# Designing a minibinder against a protein-tyrosine-phosphatase

The target is the low molecular weight protein-tyrosine-phosphatase of Erysipelothrix rhusiopathiae.

Target sequence: MKHILFVCLGNICRSPMAEGIFKNLYGDQYVVGSAATSSWEHGNPVHPGTASILEEMGVSTDGLSSTQIKINDFYEYDYIIGMDKRNVENILKIAPKGTEHKVYLFLDLVDDLKGQEVPDPYYTGDFEETKNLILQGSHAWNQFLTKKE

Starting minibinder sequence: HLTKIEEYREEIEILLELAKEVKDEEILYAITSRGLKLYGLAGKNKEFLDLFMQISNIFIKYVKENR

A model of the two together, with the target as the first chain:
Amino acid sequence: MKHILFVCLGNICRSPMAEGIFKNLYGDQYVVGSAATSSWEHGNPVHPGTASILEEMGVSTDGLSSTQIKINDFYEYDYIIGMDKRNVENILKIAPKGTEHKVYLFLDLVDDLKGQEVPDPYYTGDFEETKNLILQGSHAWNQFLTKKE
Amino acid sequence: HLTKIEEYREEIEILLELAKEVKDEEILYAITSRGLKLYGLAGKNKEFLDLFMQISNIFIKYVKENR
């Protein structure tokens, strides 16, 4: 069973949305978590915009709060997926030797979106745009992961 | 002395008034993050949701106008 960690700046908007969506669609096949590159939001609840998206899908955000990525996460997770390039850079800065290959950019697996970033709705206000991209990336990631069976 | 929820309400209302006057992205970010914290501490009730969203909308407007 593969372990997947979604990572964004604050762990209140993008990565909790990806965690919730991925668990909702494929949860029996994976261990899924999320984390932040910064400590700014540590302990804060999921942003109401993300909570609304997940609640519409029947996904509870109870018990979710922002937590910063830790060194042990590089050993616990098979894939550590940044939502944007800055996330990937910051993950790689702390990655233990020999774990760098686990680090990916979320949209790289979407053919038309390789190298593109998931926008941060904390700044844009557009949670639907972020949801649409996360759905596309989640589908691509599941296809990739199931081909290894 | 004030209850915890009354203290949180007083603080988030002050944050909203500060957000209306502040012209600095980093300070508005911090105000918005504190507002989100208070919303959580208040049990995610509707009054605090409304106040947080007003703060967040001020921050987003500032970012759009100044980037």
């Amino acid at each position: 069973m593969k372990h997947i960690l979604f990572v964004c700046l604050g762990n209140i908007c993008r990565s909790p949305m990806a965690e919730g969506i991925f668990k909702n669609l494929y949860g029996d096949q994976y261990v899924v978590g999320s984390a932040a590159t910064s400590s700014w939001e540590h302990g804060n609840p999921v942003h109401p915009g993300t909570a609304s998206i997940l609640e519409e899908m029947g996904v509870s955000t109870d018990g979710l709060s922002s937590t910063q990525i830790k060194i042990n996460d590089f050993y616990e997770y098979d894939y550590i997926i940044g939502m944007d390039k800055r996330n990937v850079e910051n993950i790689l800065k702390i990655a233990p030797k020999g774990t760098e290959h686990k680090v990916y950019l979320f949209l790289d697996l979407v053919d038309d979106l390789k190298g593109q970033e998931v926008p941060d709705p904390y700044y844009t206000g557009d949670f639907e745009e972020t949801k649409n991209l996360i759905l596309q990336g989640s589908h691509a990631w599941n296809q990739f992961l199931t081909k290894k069976e | 002395h004030l209850t915890k929820i009354e203290e949180y309400r007083e603080e988030i209302e002050i944050l909203l008034e500060l957000a209306k006057e502040v012209k600095d992205e980093e300070i508005l970010y911090a105000i918005t993050s504190r507002g989100l914290k208070l919303y959580g501490l208040a049990g995610k009730n509707k009054e605090f949701l409304d106040l947080f969203m007003q703060i967040s909308n001020i921050f987003i407007k500032y970012v759009k106008e100044n980037r």

All structures and outcomes described here are computed predictions, and none comes from an experiment.

## Helices 2 and 3 of the binder

The first variant is E25L/F52L/I60L. Binder Phe52 rests against target His47 and Pro48, while Glu25 grazes target Tyr123 and Ile60 skims the target stretch from Tyr122 to Gly125. The variant is predicted to be strongly affinity-reducing. It has no reliable placement on the target, so no single substitution can be blamed. The starting design remains the parent sequence, which is replaced only when a variant improves on it.

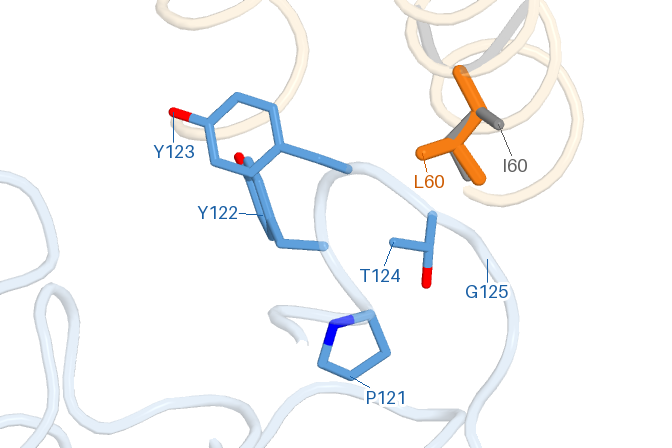
I60L near target Pro121 to Gly125, with the old side chain gray, the new one orange and target residues blue. Each close-up shows one of several predicted models, with close polar atoms joined by dashes; a bond that most other predictions lack is treated as absent in the text.

L36I/F52L pairs the same change at Phe52 with one at binder Leu36, which sits against target Ile12, Asn44 and Pro45. Predicted binding roughly holds, and the parent sequence is kept. The binder docks differently, however, with Ile36 against target Asn132 and Gln136 and Leu52 just reaching Asn132. A similar outcome therefore does not show that the original interface tolerates these substitutions.

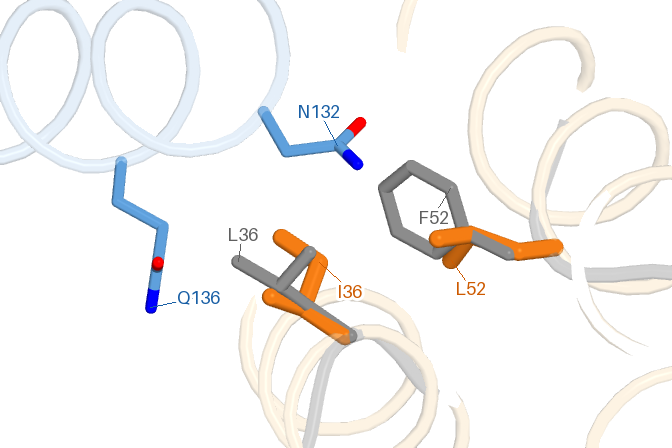
L36I and F52L with target Asn132 and Gln136.

In Y39H/K44R/M53F, binder Tyr39 starts on target Pro45 and Pro48, Met53 on Pro48, and the loop residue Lys44 at the edge of target Pro45 and Thr61. The variant's computed affinity decreases sharply. The binder shifts: Arg44 forms salt bridges with target Glu55 and Asp62, Phe53 meets target Glu55 and Glu56, and His39 hardly makes contact. The new charge pairs appear to be a poor exchange for the original fit.

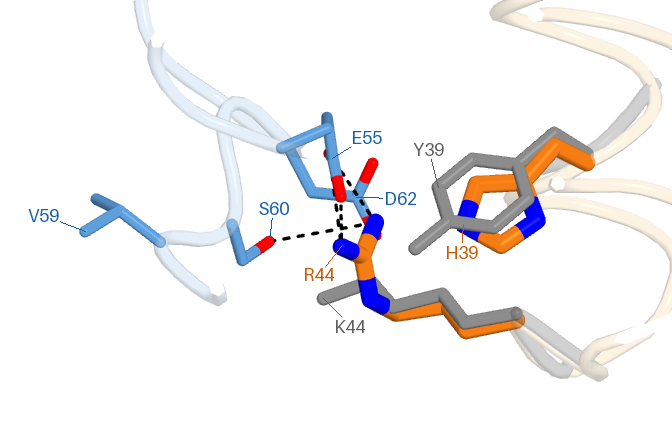
K44R and Y39H with target Glu55, Val59, Ser60 and Asp62.

## Around target Trp40, Glu41 and Tyr122

S33Q/I60L alters the lightly engaged Ile60 and binder Ser33, which hydrogen-bonds to target Glu41 and Tyr122 through its side chain and to Asn44 and Tyr122 through its backbone. Against the parent sequence, this variant loses on predicted affinity. Gln33 bonds to the backbone of target Trp40 but merely leans on Glu41. Leu60 meets target Tyr123 and Gly125, while binder Val63 and Lys64 lose their contacts. Glutamine may be too long to reproduce serine's bond to Glu41.

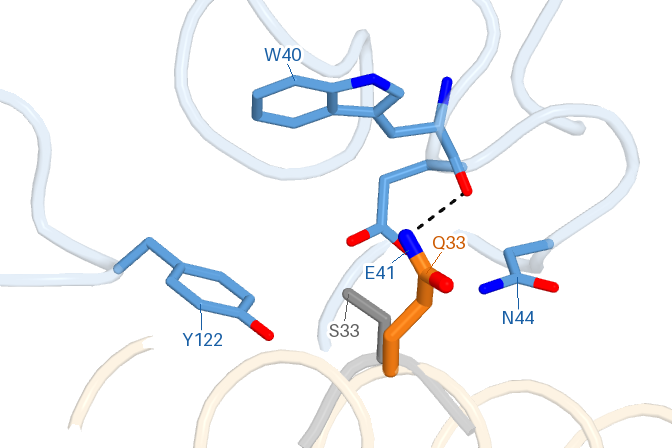
S33Q with target Trp40, Glu41, Asn44 and Tyr122.

E25Y/Y29V changes the peripheral Glu25 along with binder Tyr29, which lies against target Trp40, Tyr122 and Tyr123 and hydrogen-bonds to Glu41. Modelled binding drops. Tyr25 gains packing and a hydrogen bond with target Tyr123, but Val29 retains only Trp40, and binder Ser33 lets go of Tyr122. The added tyrosine probably cannot replace one that spans an aromatic cluster and also reaches a carboxylate.

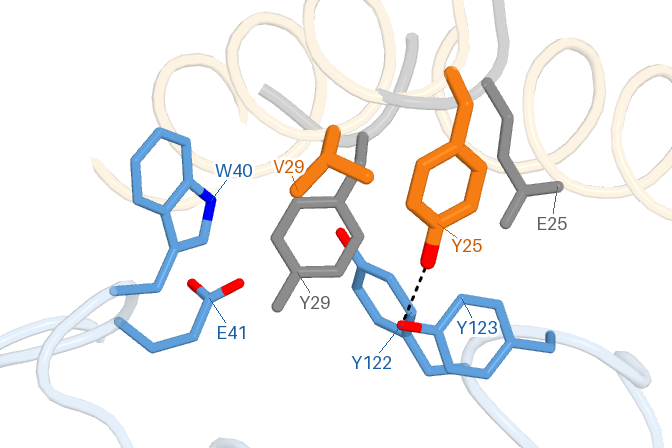
Y29V and E25Y with target Trp40, Glu41, Tyr122 and Tyr123.

## Along target Asn44 to Pro48 and Tyr122 to Thr124

E25R/K37I/F52R replaces binder Glu25 near target Tyr123, Lys37 on target Asn44, and Phe52 on target His47 and Pro48. The prediction is a steep decline from the parent sequence, with no dependable complex. One plausible cost is putting a charged guanidinium group where a phenyl ring covered histidine and proline.

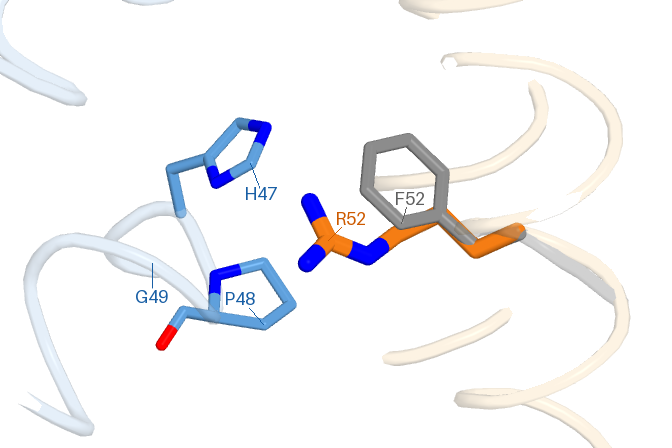
F52R with target His47, Pro48 and Gly49.

S33H/L36E changes both the serine bonded to target Glu41 and the leucine lying on target Ile12, Asn44 and Pro45. The pair is classed as strongly affinity-reducing in the prediction, and its docking is uncertain. Histidine may crowd the serine's site, while glutamate would bring charge onto a partly nonpolar patch.

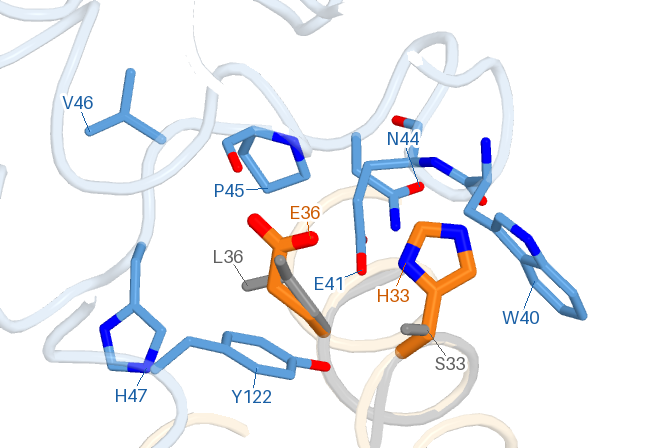
S33H and L36E with target Trp40, Glu41, Asn44 to His47 and Tyr122.

Next comes Y39H/F59Y/K64L. Binder Tyr39 covers target Pro45 and Pro48, Phe59 contacts target Tyr122 and Tyr123, and Lys64 hydrogen-bonds to the backbone of target Thr124. Predicted binding worsens greatly, leaving no trustworthy contacts to inspect. Leucine cannot supply lysine's side-chain hydrogen bond, although either ring substitution could also contribute.

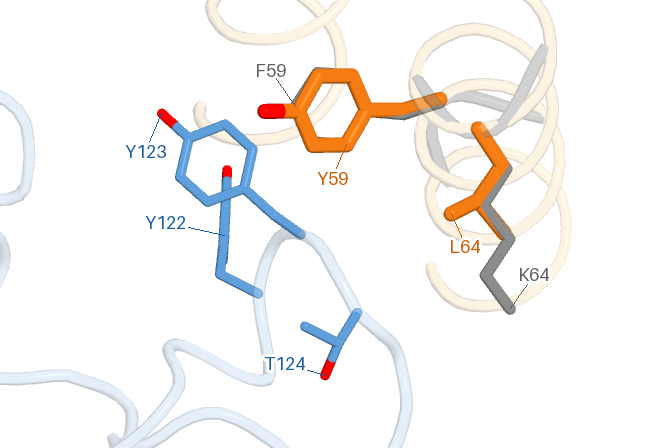
F59Y and K64L with target Tyr122, Tyr123 and Thr124.

S33A/L36F returns to binder Ser33 at target Glu41 and Leu36 at target Ile12, Asn44 and Pro45. Expected affinity decreases markedly, and no convincing complex emerges. Alanine removes the bonding hydroxyl and phenylalanine adds bulk, either of which might disrupt the fit.

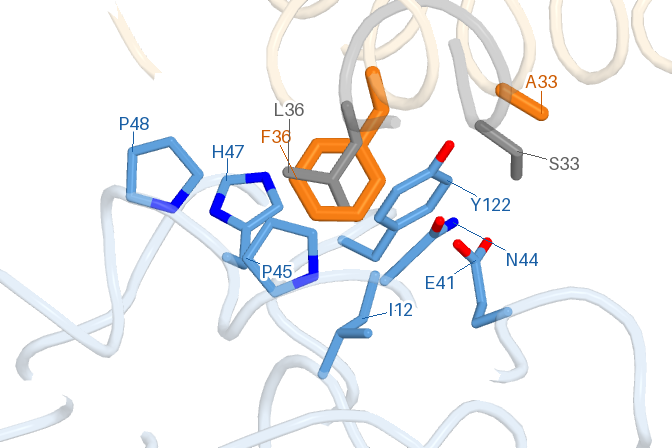
L36F and S33A with target residues including Ile12, Glu41, Asn44 and Pro45.

L36E/Y39F/F52M alters the binder side chains that together cover target Ile12, Asn44, Pro45, His47 and Pro48. Against the parent sequence it loses heavily on computed affinity and cannot be placed with confidence. Both variants containing Glu36 fare badly, which suggests that charge is unwelcome there, though neither tests it alone.

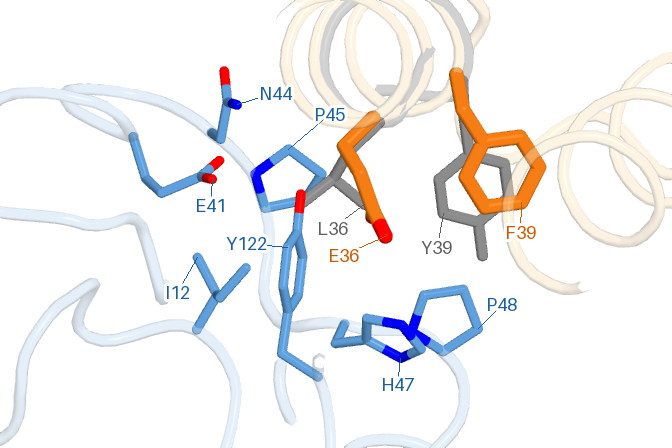
L36E and Y39F with target residues including Ile12, Asn44, Pro45 and Pro48.

E25I/K44L/K64E acts at the margins, where binder Glu25 and Lys44 only brush the target and Lys64 bonds to the backbone of target Thr124. Predicted binding drops steeply, with no settled docking. Glutamate cannot donate lysine's hydrogen bond, and losing both lysines makes the binder more negative near acidic target residues. Either effect could matter.

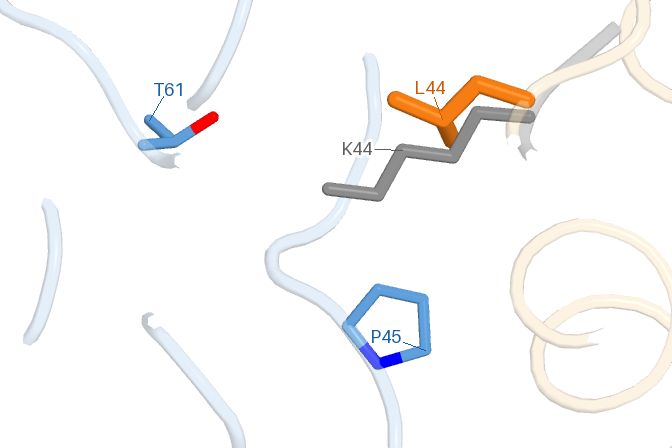
K44L with target Pro45 and Thr61.

## Binder helix 3 and the target's tyrosine pair

E25Y/F52W/F59I changes binder Glu25 beside target Tyr123, Phe52 on target His47 and Pro48, and Phe59 on target Tyr122 and Tyr123. The computed result is a large decline from the parent sequence. Trp52 keeps the same partners and Tyr25 bonds to Tyr123, but binder Ile59 and Arg67 no longer reach that tyrosine, and Ser33 loses its bonds to Tyr122. These modest shifts do not readily explain so large a loss.

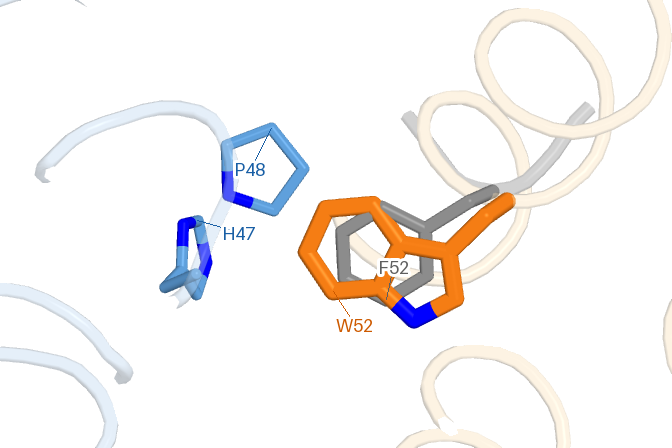
F52W with target His47 and Pro48.

K37R/F59Y makes conservative changes to binder Lys37, on target Asn44, and Phe59, on the tyrosine pair. It is predicted to be affinity-reducing. The binder adopts another orientation, with Tyr59 on target His47 and Arg37 lacking a stable partner. The added hydroxyl may be hard to accommodate in the original arrangement.

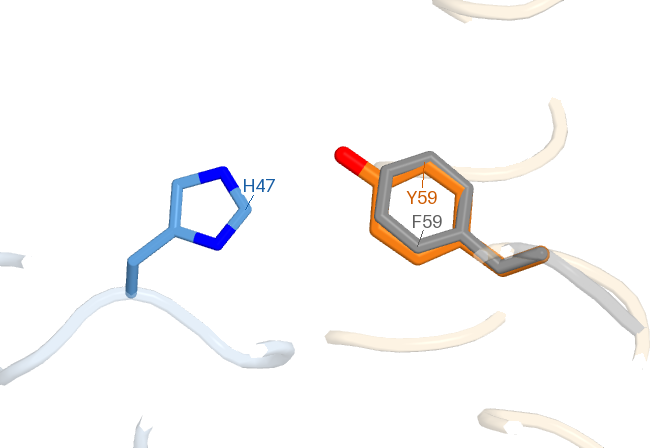
F59Y with target His47.

K37R/F59P replaces the same residues, on target Asn44 and the tyrosine pair, this time with proline at position 59. Predicted binding improves, and this variant becomes the parent sequence. Arg37 hydrogen-bonds to the backbone of target His42, while Pro59 makes no lasting contact. Binder Ala30 and Ser33 engage target Trp40 and Ile60 settles on target Tyr123, although Ser33 releases Tyr122 and Tyr39 releases Pro45.

Only position 59 differs from the previous variant, so the predictions prefer proline to tyrosine in this background. That is surprising, because proline usually disrupts a helix. A local distortion may let neighboring residues fit better, and the separate contribution of Arg37 is unknown.

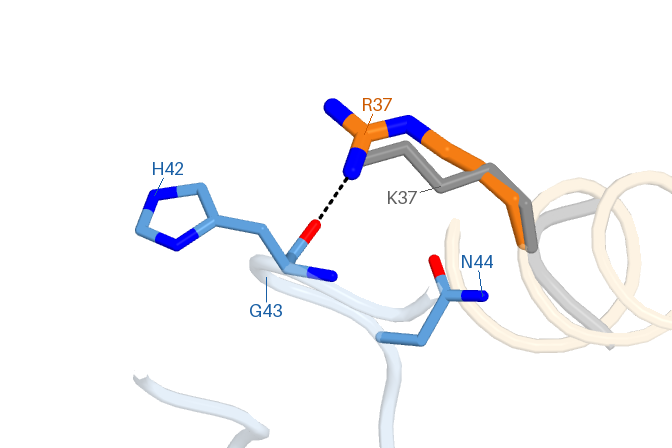
K37R with target His42, Gly43 and Asn44.

## Binder helix 2 and the target loop from Trp40 to Pro45

S33V/K44I alters binder Ser33, now bonded to target Trp40, Glu41 and Asn44, and Lys44, which grazes target Pro45. Modelled affinity decreases greatly, and the binder has no reliable position. Valine is branched and lacks a hydroxyl, so it probably suits this polar site poorly, though Ile44 may share the blame.

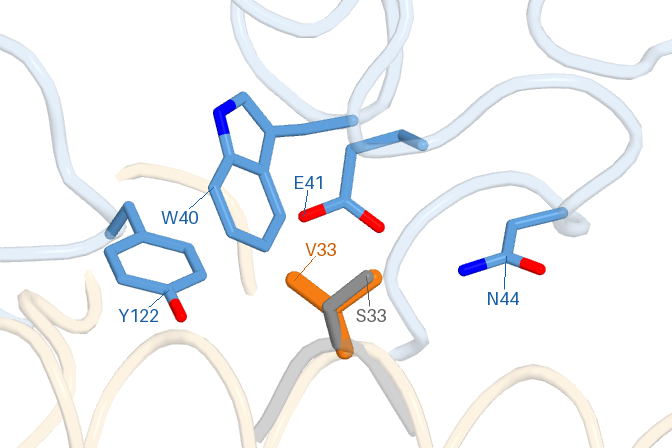
S33V with target Trp40, Glu41, Asn44 and Tyr122.

S33Y/I60M changes that serine together with binder Ile60, now resting on target Tyr123 and Gly125. Against the parent sequence it loses by a wide margin on predicted affinity, again without a credible complex. Tyrosine has a hydroxyl but likely carries it too far out to serve the same partners.

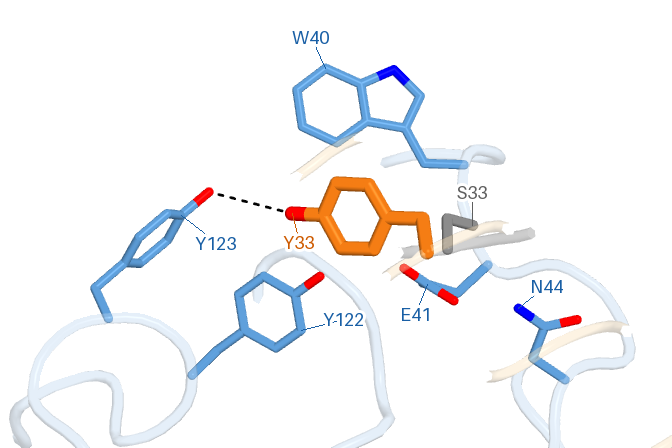
S33Y with target Trp40, Glu41, Asn44, Tyr122 and Tyr123.

In H1G/Y39W/P59F, binder His1 and Pro59 begin without stable target contacts, and Tyr39 touches only target Pro48. Computed binding rises, and all three substitutions pass into the parent sequence. Trp39 spans target Pro45 and Pro48, Phe59 regains the tyrosine pair, and binder Lys64 again bonds to target Thr124, while Gly1 stays unengaged. Broader aromatic cover of the prolines and restored tyrosine packing are both plausible reasons, but they cannot be separated.

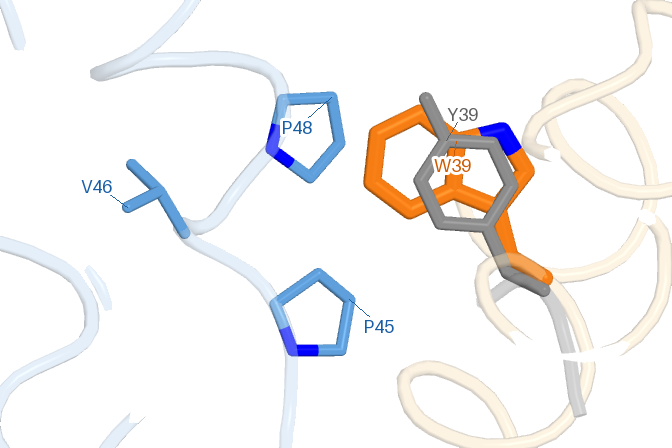
Y39W with target Pro45, Val46 and Pro48.

E25Q/L36I/G40K changes binder Leu36, on target Ile12, Asn44 and Pro45, plus Glu25 and Gly40, which lightly touch target Tyr123 and Pro45 respectively. The prediction is a large decline, so the parent sequence stays. Lys40 bonds to the backbone of target Gly43 and lies on Pro45, but Ile36 misses target Ile12 and binder Arg67 leaves Tyr123. Isoleucine's earlier branching may limit its reach, or lysine may crowd the space that glycine left open.

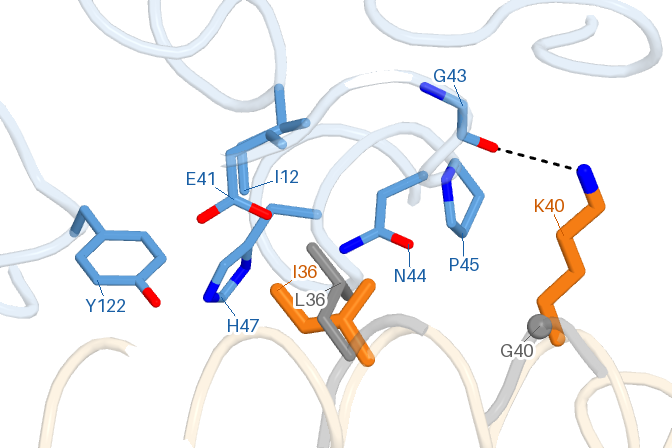
L36I and G40K with target residues including Ile12, Gly43, Asn44 and Pro45.

## The interface as a whole

The best design carries H1G/K37R/Y39W relative to the start, with position 59 back to phenylalanine. It is predicted to bind far better than the starting design, and its interface is modelled with confidence.

Final sequence: GLTKIEEYREEIEILLELAKEVKDEEILYAITSRGLRLWGLAGKNKEFLDLFMQISNIFIKYVKENR

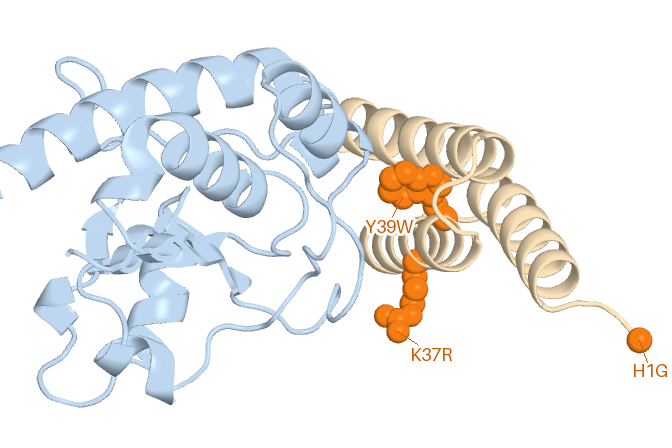
The final complex, with the target pale blue, the binder pale orange and side chains that differ from the start as orange spheres.

On binder helix 2, the predictions favor a small hydrogen-bonding residue amid larger packing ones. Ser33 bonds to target Trp40, Glu41 and Asn44 and, through its backbone, to Tyr122. Binder Tyr29 joins target Trp40, Tyr122 and Tyr123 while bonding to Glu41, and Leu36 provides a nonpolar side chain that reaches target Ile12. Binder Arg37 lies along target Asn44.

The target's prolines and tyrosines appear to want aromatic and aliphatic cover. Binder Trp39, Leu49 and Phe52 gather around target Pro48, while binder Phe59, Ile60, Val63 and Arg67 meet target Tyr123, with Lys64 donating a hydrogen bond to the backbone of target Thr124. Phe59 is dispensable in at least one background.

The predictions argue against replacing Ser33, shrinking Tyr29, placing charge at binder positions 36 or 52, or removing Lys64. Because every variant combines substitutions, these preferences remain inferences, and a newly gained contact should always be weighed against what the rest of the interface loses.